# A nanobody against the PTS transporter subunit EIIB

The target is the PTS transporter subunit EIIB from the Terrabacteria group, possibly a single domain of it: MRYDEMTQSVLEHVGGEVNVASVVHCATRLRFRLNDESKADTAALEATAGVIAVVTSGGQLQVVVGNDVPQAYAELGKIMNLGGDQGAGARAVAGAC

The starting nanobody (VHH) is: EVQLVESGGGLVQTGGSLRLSCTASGSISSFNLMGWYRQVPGTQYELVAGINSNGVIKYEDSVKGRFTISRDNAKNTLYLQMNSLKPEDTGMYYCAGFDLATDGYSWGQGTQVTVSS

Folding the sequences together gives this model.
């Protein structure tokens, strides 16, 4: 699976790094809290290769990617700041739930 | 728990066709993604064709135009029509469904497809 391509598409369709307040991974899912939920394109997310489903629950947009979610999370960290500098917007919260 | 049983595999000549069936012990409409995976000896499992709960269909590039996935929710059955078969299509084919409630896959036991030259 090309997780670099998948995560680029996912980040674009959740509204970009500046729209991500936090992201964690748990079980099979990337769990996003978004600053503006209206910027998420759930149809485009569902059409993305490697995305199983998109679920909104508990103030989170959850992108289900399956058992390889740690690899997807790692690739996401290459294209957004997951636990460092706050200067570009979103601060990701690392870890499993 | 939904059990999945594949059928329709076998030995076929290059250029031939097979139709795989996957019958579920319960409703398949509850799966968020249902599809066919294959394992070529010495390789990992790869999604061949899948259909999600919204009807969006995805195919592996190497099978586009040759394979067609479909489902019949009333019969709880998923199908894979395989045309223009090639030796590289040889492998064990598995039916699988992803269920958000369990956050996991249900897998069948597989059906062997062998394509001779």
């Amino acid at each position: 699976m090309r997780y670099d391509e998948m995560t680029q598409s996912v980040l674009e369709h959740v509204g970009g790094e500046v729209n991500v307040a936090s992201v964690v991974h748990c079980a099979t899912r990337l769990r996003f809290r978004l600053n503006d939920e209206s910027k998420a394109d759930t149809a485009a997310l569902e059409a993305t290769a490697g995305v199983i489903a998109v679920v909104t629950s508990g103030g989170q947009l959850q992108v289900v990617v399956g058992n390889d979610v740690p690899q997807a999370y790692a690739e996401l960290g290459k294209i957004m700041n997951l636990g460092g500098d706050q200067g570009a917007g979103a601060r990701a919260v690392a870890g499993a739930c | 728990e939904v059990q999945l049983v594949e059928s329709g595999g076998g030995l076929v000549q290059t250029g031939g066709s097979l139709r795989l069936s996957c019958t579920a012990s319960g409703s398949i409409s509850s799966f968020n993604l249902m599809g066919w995976y294959r394992q070529v000896p010495g390789t990992q499992y790869e999604l061949v064709a899948g259909i999600n709960s919204n009807g969006v269909i995805k195919y592996e590039d190497s099978v586009k135009g040759r394979f067609t996935i479909s489902r019949d929710n009333a019969k709880n059955t998923l199908y894979l029509q395989m045309n223009s078969l090639k030796p590289e299509d040889t492998g064990m084919y598995y039916c699988a469904g992803f269920d958000l409630a369990t956050d996991g896959y249900s897998w069948g036991q597989g059906t062997q497809v062998t394509v001779s030259s």

The target site includes a loop carrying Ala27 and Thr28, the stretch from Glu46 to Val51, and a loop carrying Gly66 and Asn67. Strands contribute Arg29, Ile52, Ala53, Val55 and Val64.

All replacements are in the nanobody, and each chain is numbered sequentially rather than by an antibody scheme. The structures and binding effects described here are computed, and none has been measured.

## CDR1 and CDR2

What does Leu33Val in CDR1 do to the starting design?

The mutant is predicted to bind worse. Valine is shorter than leucine and branches closer to the backbone, but neither design can be placed reliably on the target, so contacts cannot explain the difference. The starting design remains the current lead.

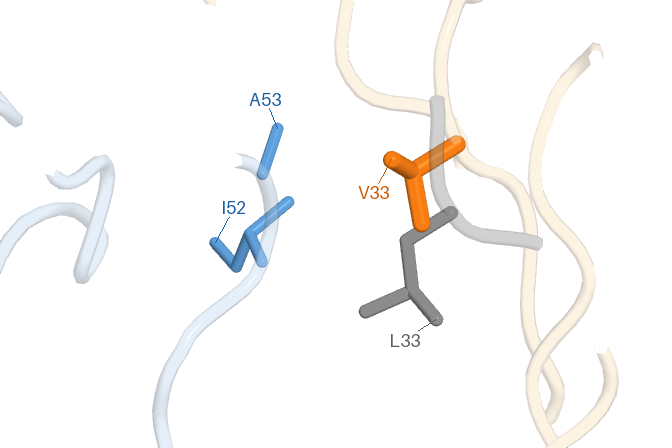
Leu33Val is shown with target Ile52 and Ala53, with the old side chain in gray, the new one in orange and target residues in blue. Throughout, dashed lines are the polar contacts of just the one model drawn; the text follows the consensus of the predictions, so the two can differ.

How does the CDR2 pair Asn52Leu and Val56Ile fare?

It is predicted to improve binding greatly. A defined pose emerges, with binder Leu52 against target Ile52 and binder Ile56 against target Glu46. Trading a polar amide for leucine plausibly suits the nonpolar isoleucine opposite, although neither replacement is tested alone. Both are carried forward in the current lead.

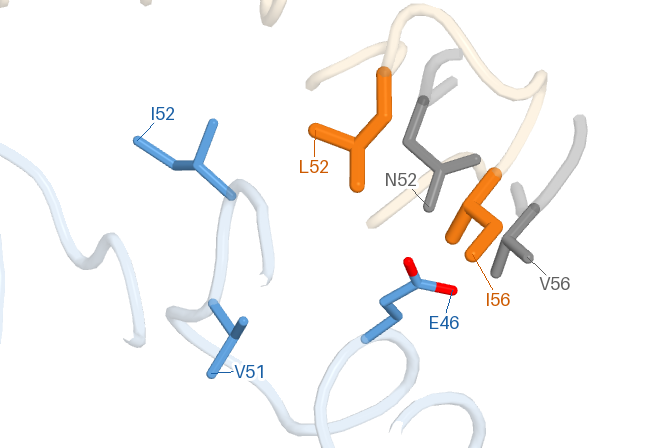
Asn52Leu and Val56Ile are shown with target Glu46, Val51 and Ile52.

## CDR3 and the target's strands and loops

What follows from Phe98Ile and Tyr105Glu in CDR3?

The calculation strongly disfavors this mutant. In the current lead, Phe98 rests against target Thr28, Ile52 and Val64, while Tyr105 lies along target Gly66 and Asn67 and hydrogen bonds to the latter's backbone. The mutant has no dependable pose. Removing both rings probably costs broad packing surfaces that isoleucine and charged glutamate cannot supply.

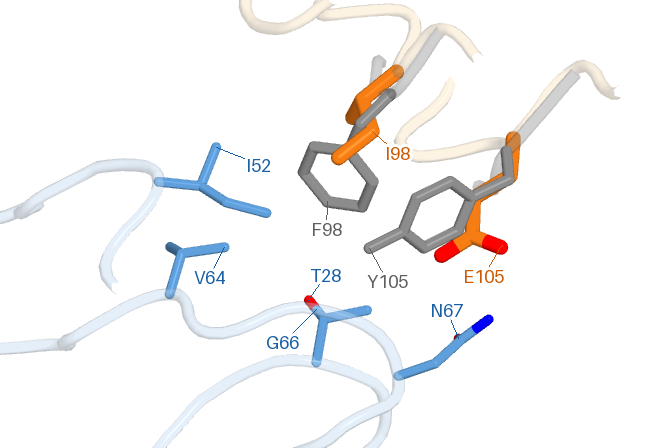
Phe98Ile and Tyr105Glu are overlaid on the earlier pose with target Thr28, Ile52, Val64, Gly66 and Asn67.

What is the effect of Leu33Phe with Asp103Glu?

Together they are predicted to destabilize the complex markedly. Phe33 touches target Ile52, as leucine does. Glu103 keeps aspartate's hydrogen bond to target Thr28 and salt bridge to target Arg29, and adds a bond to the Thr28 backbone, but loses the packing against target Ala27 and Thr28.

Elsewhere, binder Lys58 gains contact with target Ala47. However, binder Leu100 loses its backbone hydrogen bond to target Arg29 and its contact with target Ala53, and Tyr105 loses its bond to target Asn67. The larger side chains may push CDR3 out of its close fit.

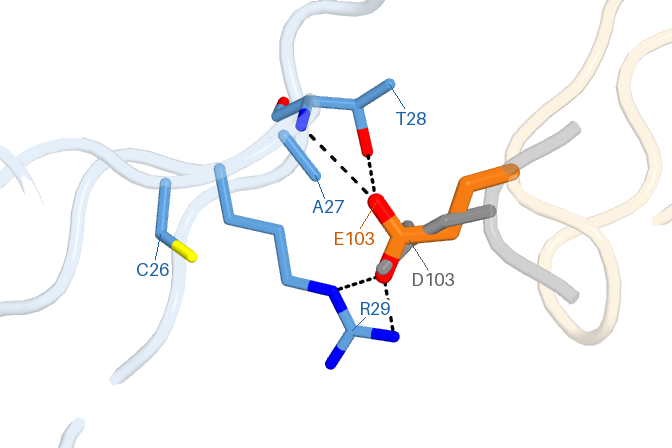
Asp103Glu is shown with target Cys26, Ala27, Thr28 and Arg29.

How does the complex respond to Phe98Tyr and Leu100Ile?

This mutant is predicted to bind much worse. Tyr98 retains the ring's contacts and adds a hydrogen bond to target Thr28. Ile100 keeps the backbone bond to target Arg29, but where leucine reaches target Ala53, Val55 and Val64, it reaches only Val55. Binder Tyr105 again loses its hydrogen bond. The added polar contact apparently cannot offset these losses, though the share of each replacement is unknown.

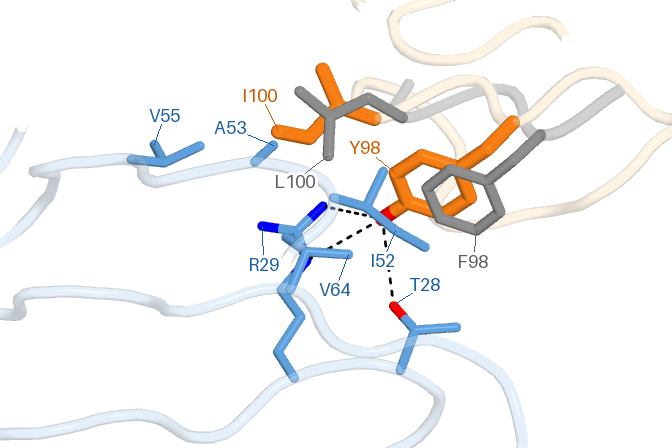
Phe98Tyr and Leu100Ile are shown with target Thr28, Arg29, Ile52, Ala53, Val55 and Val64.

What about Tyr105Phe alone?

It is predicted to impair binding. The ring still lies against target Gly66 and Asn67, but the hydrogen bond to the Asn67 backbone disappears. Because only a hydroxyl is removed, the result suggests that this bond adds something beyond the ring's packing.

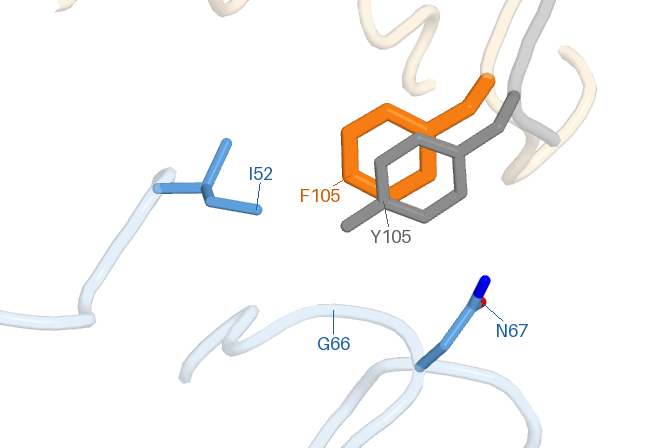
Tyr105Phe is shown with target Ile52, Gly66 and Asn67.

## Across the CDR2 and CDR3 contacts

What happens when Leu52Asn, Lys58Arg and Tyr105Phe are combined?

The combination is predicted to be highly deleterious. In the current lead, Leu52 meets target Ile52, Lys58 hydrogen bonds to the backbone of target Glu46, Thr48 and Val51, and Tyr105 bonds to target Asn67. The mutant cannot be positioned with confidence. It restores the polar starting residue at 52 and repeats a disfavored replacement at 105, so it reveals little about arginine itself.

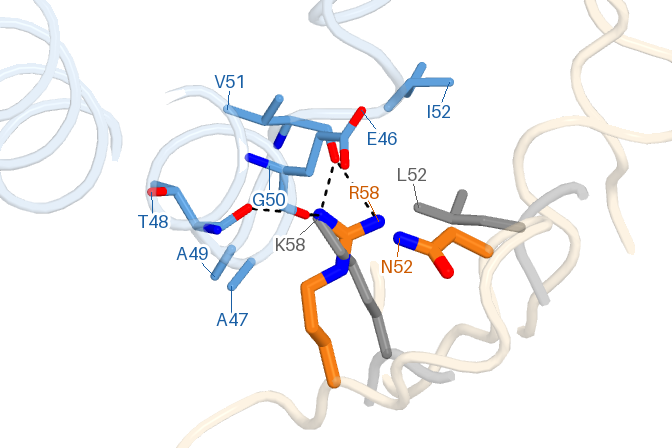
Leu52Asn and Lys58Arg are shown with the target stretch from Glu46 to Ile52.

Where do Leu100Ile, Asp103Trp and Tyr105Ser take the design?

They are predicted to impair binding severely, and no reliable pose remains. Tryptophan cannot reproduce aspartate's salt bridge to target Arg29, serine has no ring to lay against target Gly66 and Asn67, and isoleucine alters the shape facing target Val55 and Val64. Any of these could contribute.

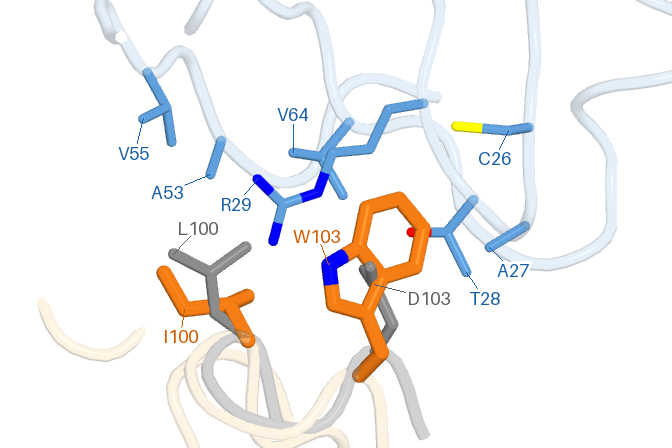
Leu100Ile and Asp103Trp are overlaid on the earlier pose with target Cys26 to Arg29, Ala53, Val55 and Val64.

How does a mutant carrying Leu52His, Leu100Ile and Asp103Glu compare?

It is heavily disfavored by the calculation, and its placement is uncertain. Histidine brings a polar ring to the position facing target Ile52. The other two replacements preserve chemical class, but each showed reduced packing in an earlier mutant. Shape and length may therefore matter alongside charge and hydrophobicity.

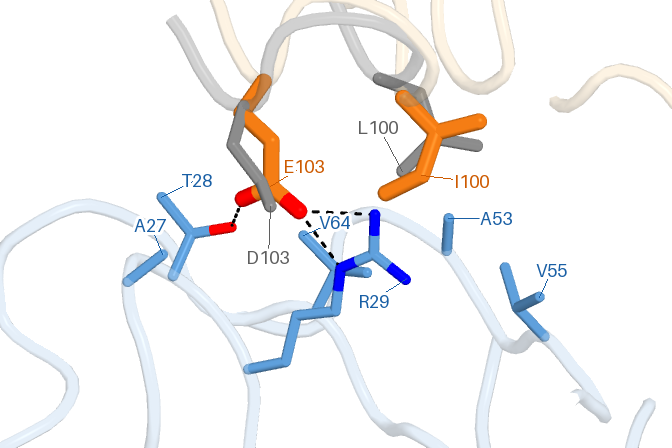
Leu100Ile and Asp103Glu are shown with target Ala27 to Arg29, Ala53, Val55 and Val64.

What does Lys58Arg do by itself?

It is predicted to stabilize the complex. Arginine keeps lysine's hydrogen bonds to the backbone of target Glu46, Thr48 and Val51 and adds packing against target Ala49. Its flat guanidinium group offers several hydrogen bond donors, which probably suits a loop presenting backbone carbonyls.

The predicted gain comes even though binder Ile56 loses contact with target Glu46, and Leu100 with target Ala53. Arg58 joins the current lead, showing that a useful replacement can be hidden within a disfavored combination.

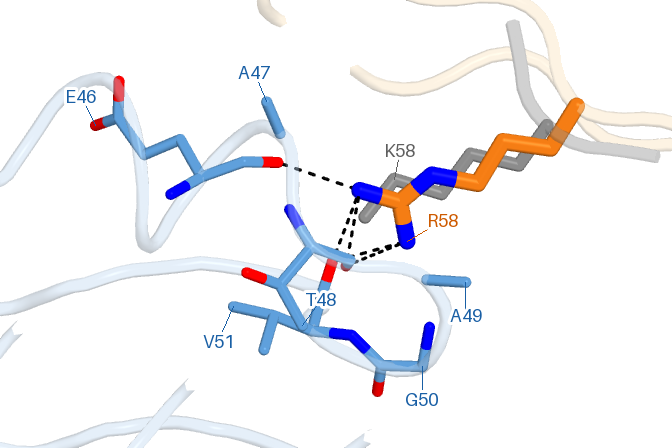
Lys58Arg is shown with the target stretch from Glu46 to Val51.

What comes of pairing Leu52Tyr with Tyr105Asp?

The pair is predicted to bind far worse than the current lead, and the model finds no settled arrangement. Tyrosine may be too bulky for leucine's place against target Ile52. Aspartate, meanwhile, substitutes a short, charged group for the ring covering target Gly66 and Asn67. The two effects cannot be separated.

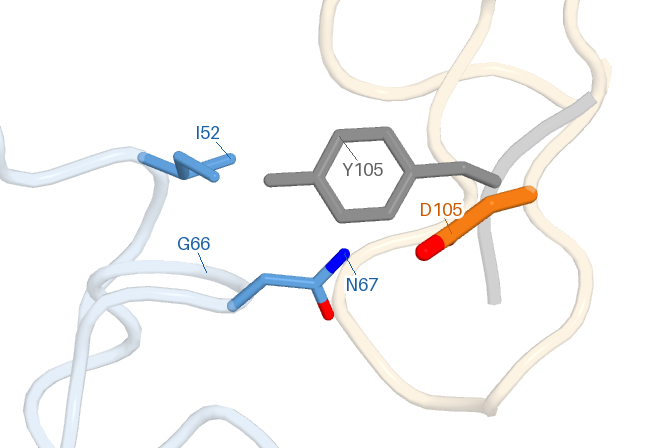
Tyr105Asp is overlaid on the earlier pose with target Ile52, Gly66 and Asn67.

And what of the single replacement Tyr105Arg?

It is predicted to destabilize the complex greatly. Tyrosine sits against target Gly66 and Asn67, whereas the arginine mutant has no trustworthy pose. A flexible, charged chain seems a poor substitute for a ring here, consistent with the milder predicted penalty for phenylalanine.

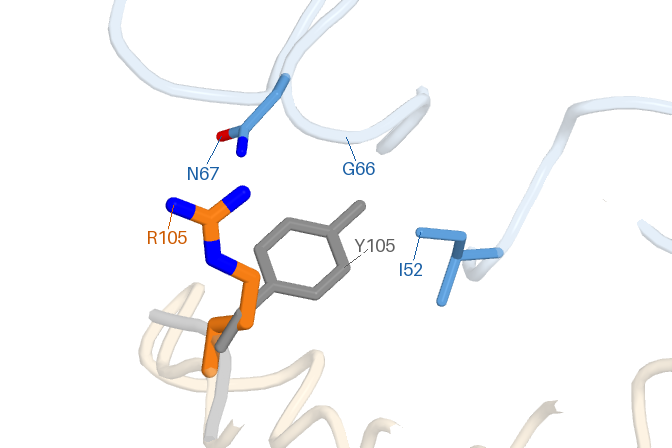
Tyr105Arg is overlaid on the earlier pose with target Ile52, Gly66 and Asn67.

## In and around the CDR1 and CDR3 contacts

How do Ser29Leu, Met34Leu and Asp99Ser affect the design?

The trio is predicted to be beneficial. None of these binder positions touches the target consistently, before or after. Binder Leu100 even loses its backbone bond to target Arg29, and Asp103 its packing against target Thr28, so the contacts do not explain the gain. An effect on loop shape is possible. All three pass into the current lead, with no way to credit any one.

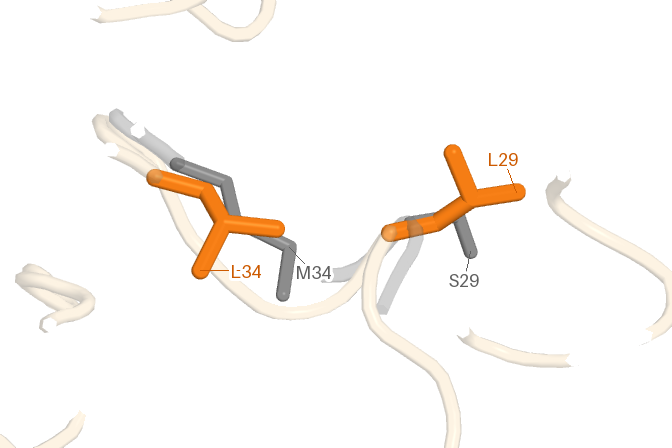
Ser29Leu and Met34Leu are shown, with no target residue near enough to draw.

What is the result of Leu100Gln?

The calculation disfavors it. Glutamine regains the backbone hydrogen bond to target Arg29 but gives up leucine's packing against target Val55 and Val64. Binder Leu52 also loses contact with target Ile52, and Tyr105 its bond to target Asn67. A polar amide is probably a poor partner for the two valines.

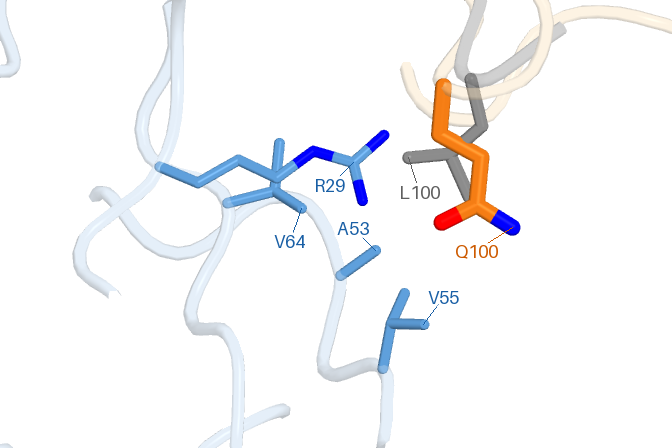
Leu100Gln is shown with target Arg29, Ala53, Val55 and Val64.

What do Leu33Trp, Asp103Trp and Tyr105Asn do together?

They are predicted to be strongly deleterious, leaving no well-defined pose. Bulky tryptophans replace both the leucine touching target Ile52 and the aspartate bonded to target Thr28 and Arg29, while asparagine removes the ring beside target Gly66 and Asn67. Crowding, lost charge pairing and lost packing are all plausible causes.

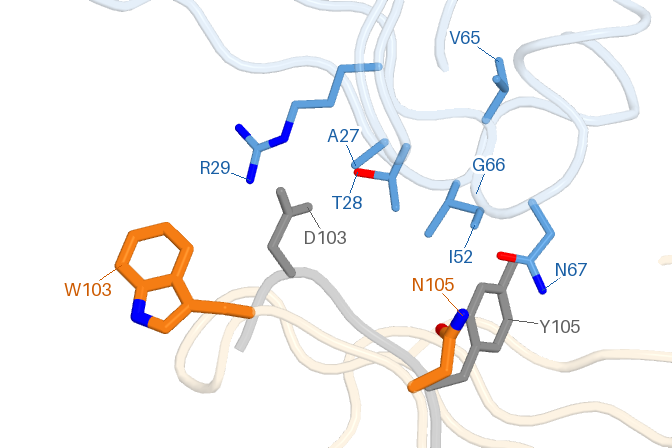
Asp103Trp and Tyr105Asn are overlaid on the earlier pose with target Ala27 to Arg29, Ile52 and Val65 to Asn67.

How does Leu100Trp fare?

The mutant is predicted to bind much worse. Leucine fits against target Val55 and Val64, but with tryptophan the nanobody can no longer be placed reliably. The indole may simply be too large. Alongside the glutamine and isoleucine mutants, this suggests that the position needs both nonpolar character and a particular shape.

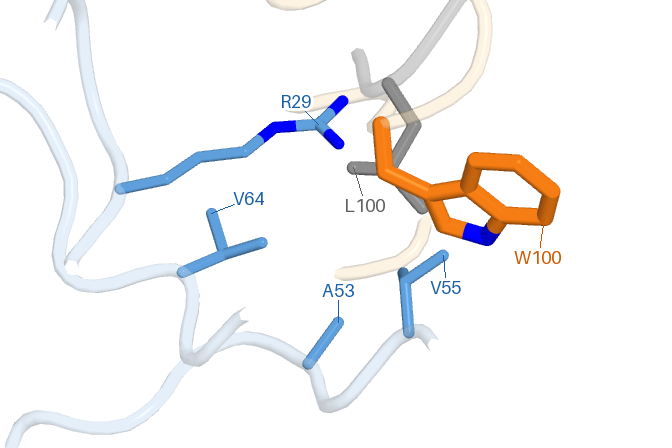
Leu100Trp is shown with target Arg29, Ala53, Val55 and Val64.

## The whole interface

The best design carries Ser29Leu, Met34Leu, Asn52Leu, Val56Ile, Lys58Arg and Asp99Ser. It is predicted to bind far better than the starting nanobody, and its interface is modelled with confidence.

Its sequence is: EVQLVESGGGLVQTGGSLRLSCTASGSILSFNLLGWYRQVPGTQYELVAGILSNGIIRYEDSVKGRFTISRDNAKNTLYLQMNSLKPEDTGMYYCAGFSLATDGYSWGQGTQVTVSS

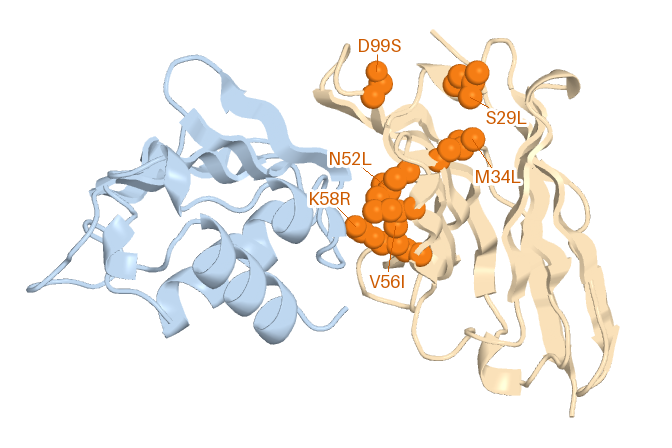
The final complex is shown with the target in pale blue, the binder in pale orange and side chains that differ from the start as orange spheres.

The predictions favor a binder that covers the target's nonpolar strand residues with closely fitting hydrophobic side chains. Binder Leu33, Leu52 and Phe98 converge on target Ile52, with Phe98 also reaching target Thr28 and Val64. Leucine at binder position 100 covers target Val55 and Val64.

Around this patch, the favored design makes specific polar contacts. Binder Arg58, preferred over lysine, bonds to the backbone of target Glu46, Thr48 and Val51. The short, acidic Asp103 engages target Thr28 and Arg29, and Tyr105 offers both a ring and a hydroxyl to the target loop at Gly66 and Asn67. Framework Gln44 also hydrogen bonds to target Gln71, although no mutant tests its importance.

Single replacements argue against phenylalanine or arginine at binder position 105, glutamine or tryptophan at 100 and, in the starting design, valine at 33. With less certainty, combined replacements argue against aromatic residues at 33, polar or aromatic residues at 52, isoleucine at 100, and departures from Phe98 or Asp103. Overall, the predictions favor preserving snug packing over gaining a hydrogen bond at its expense.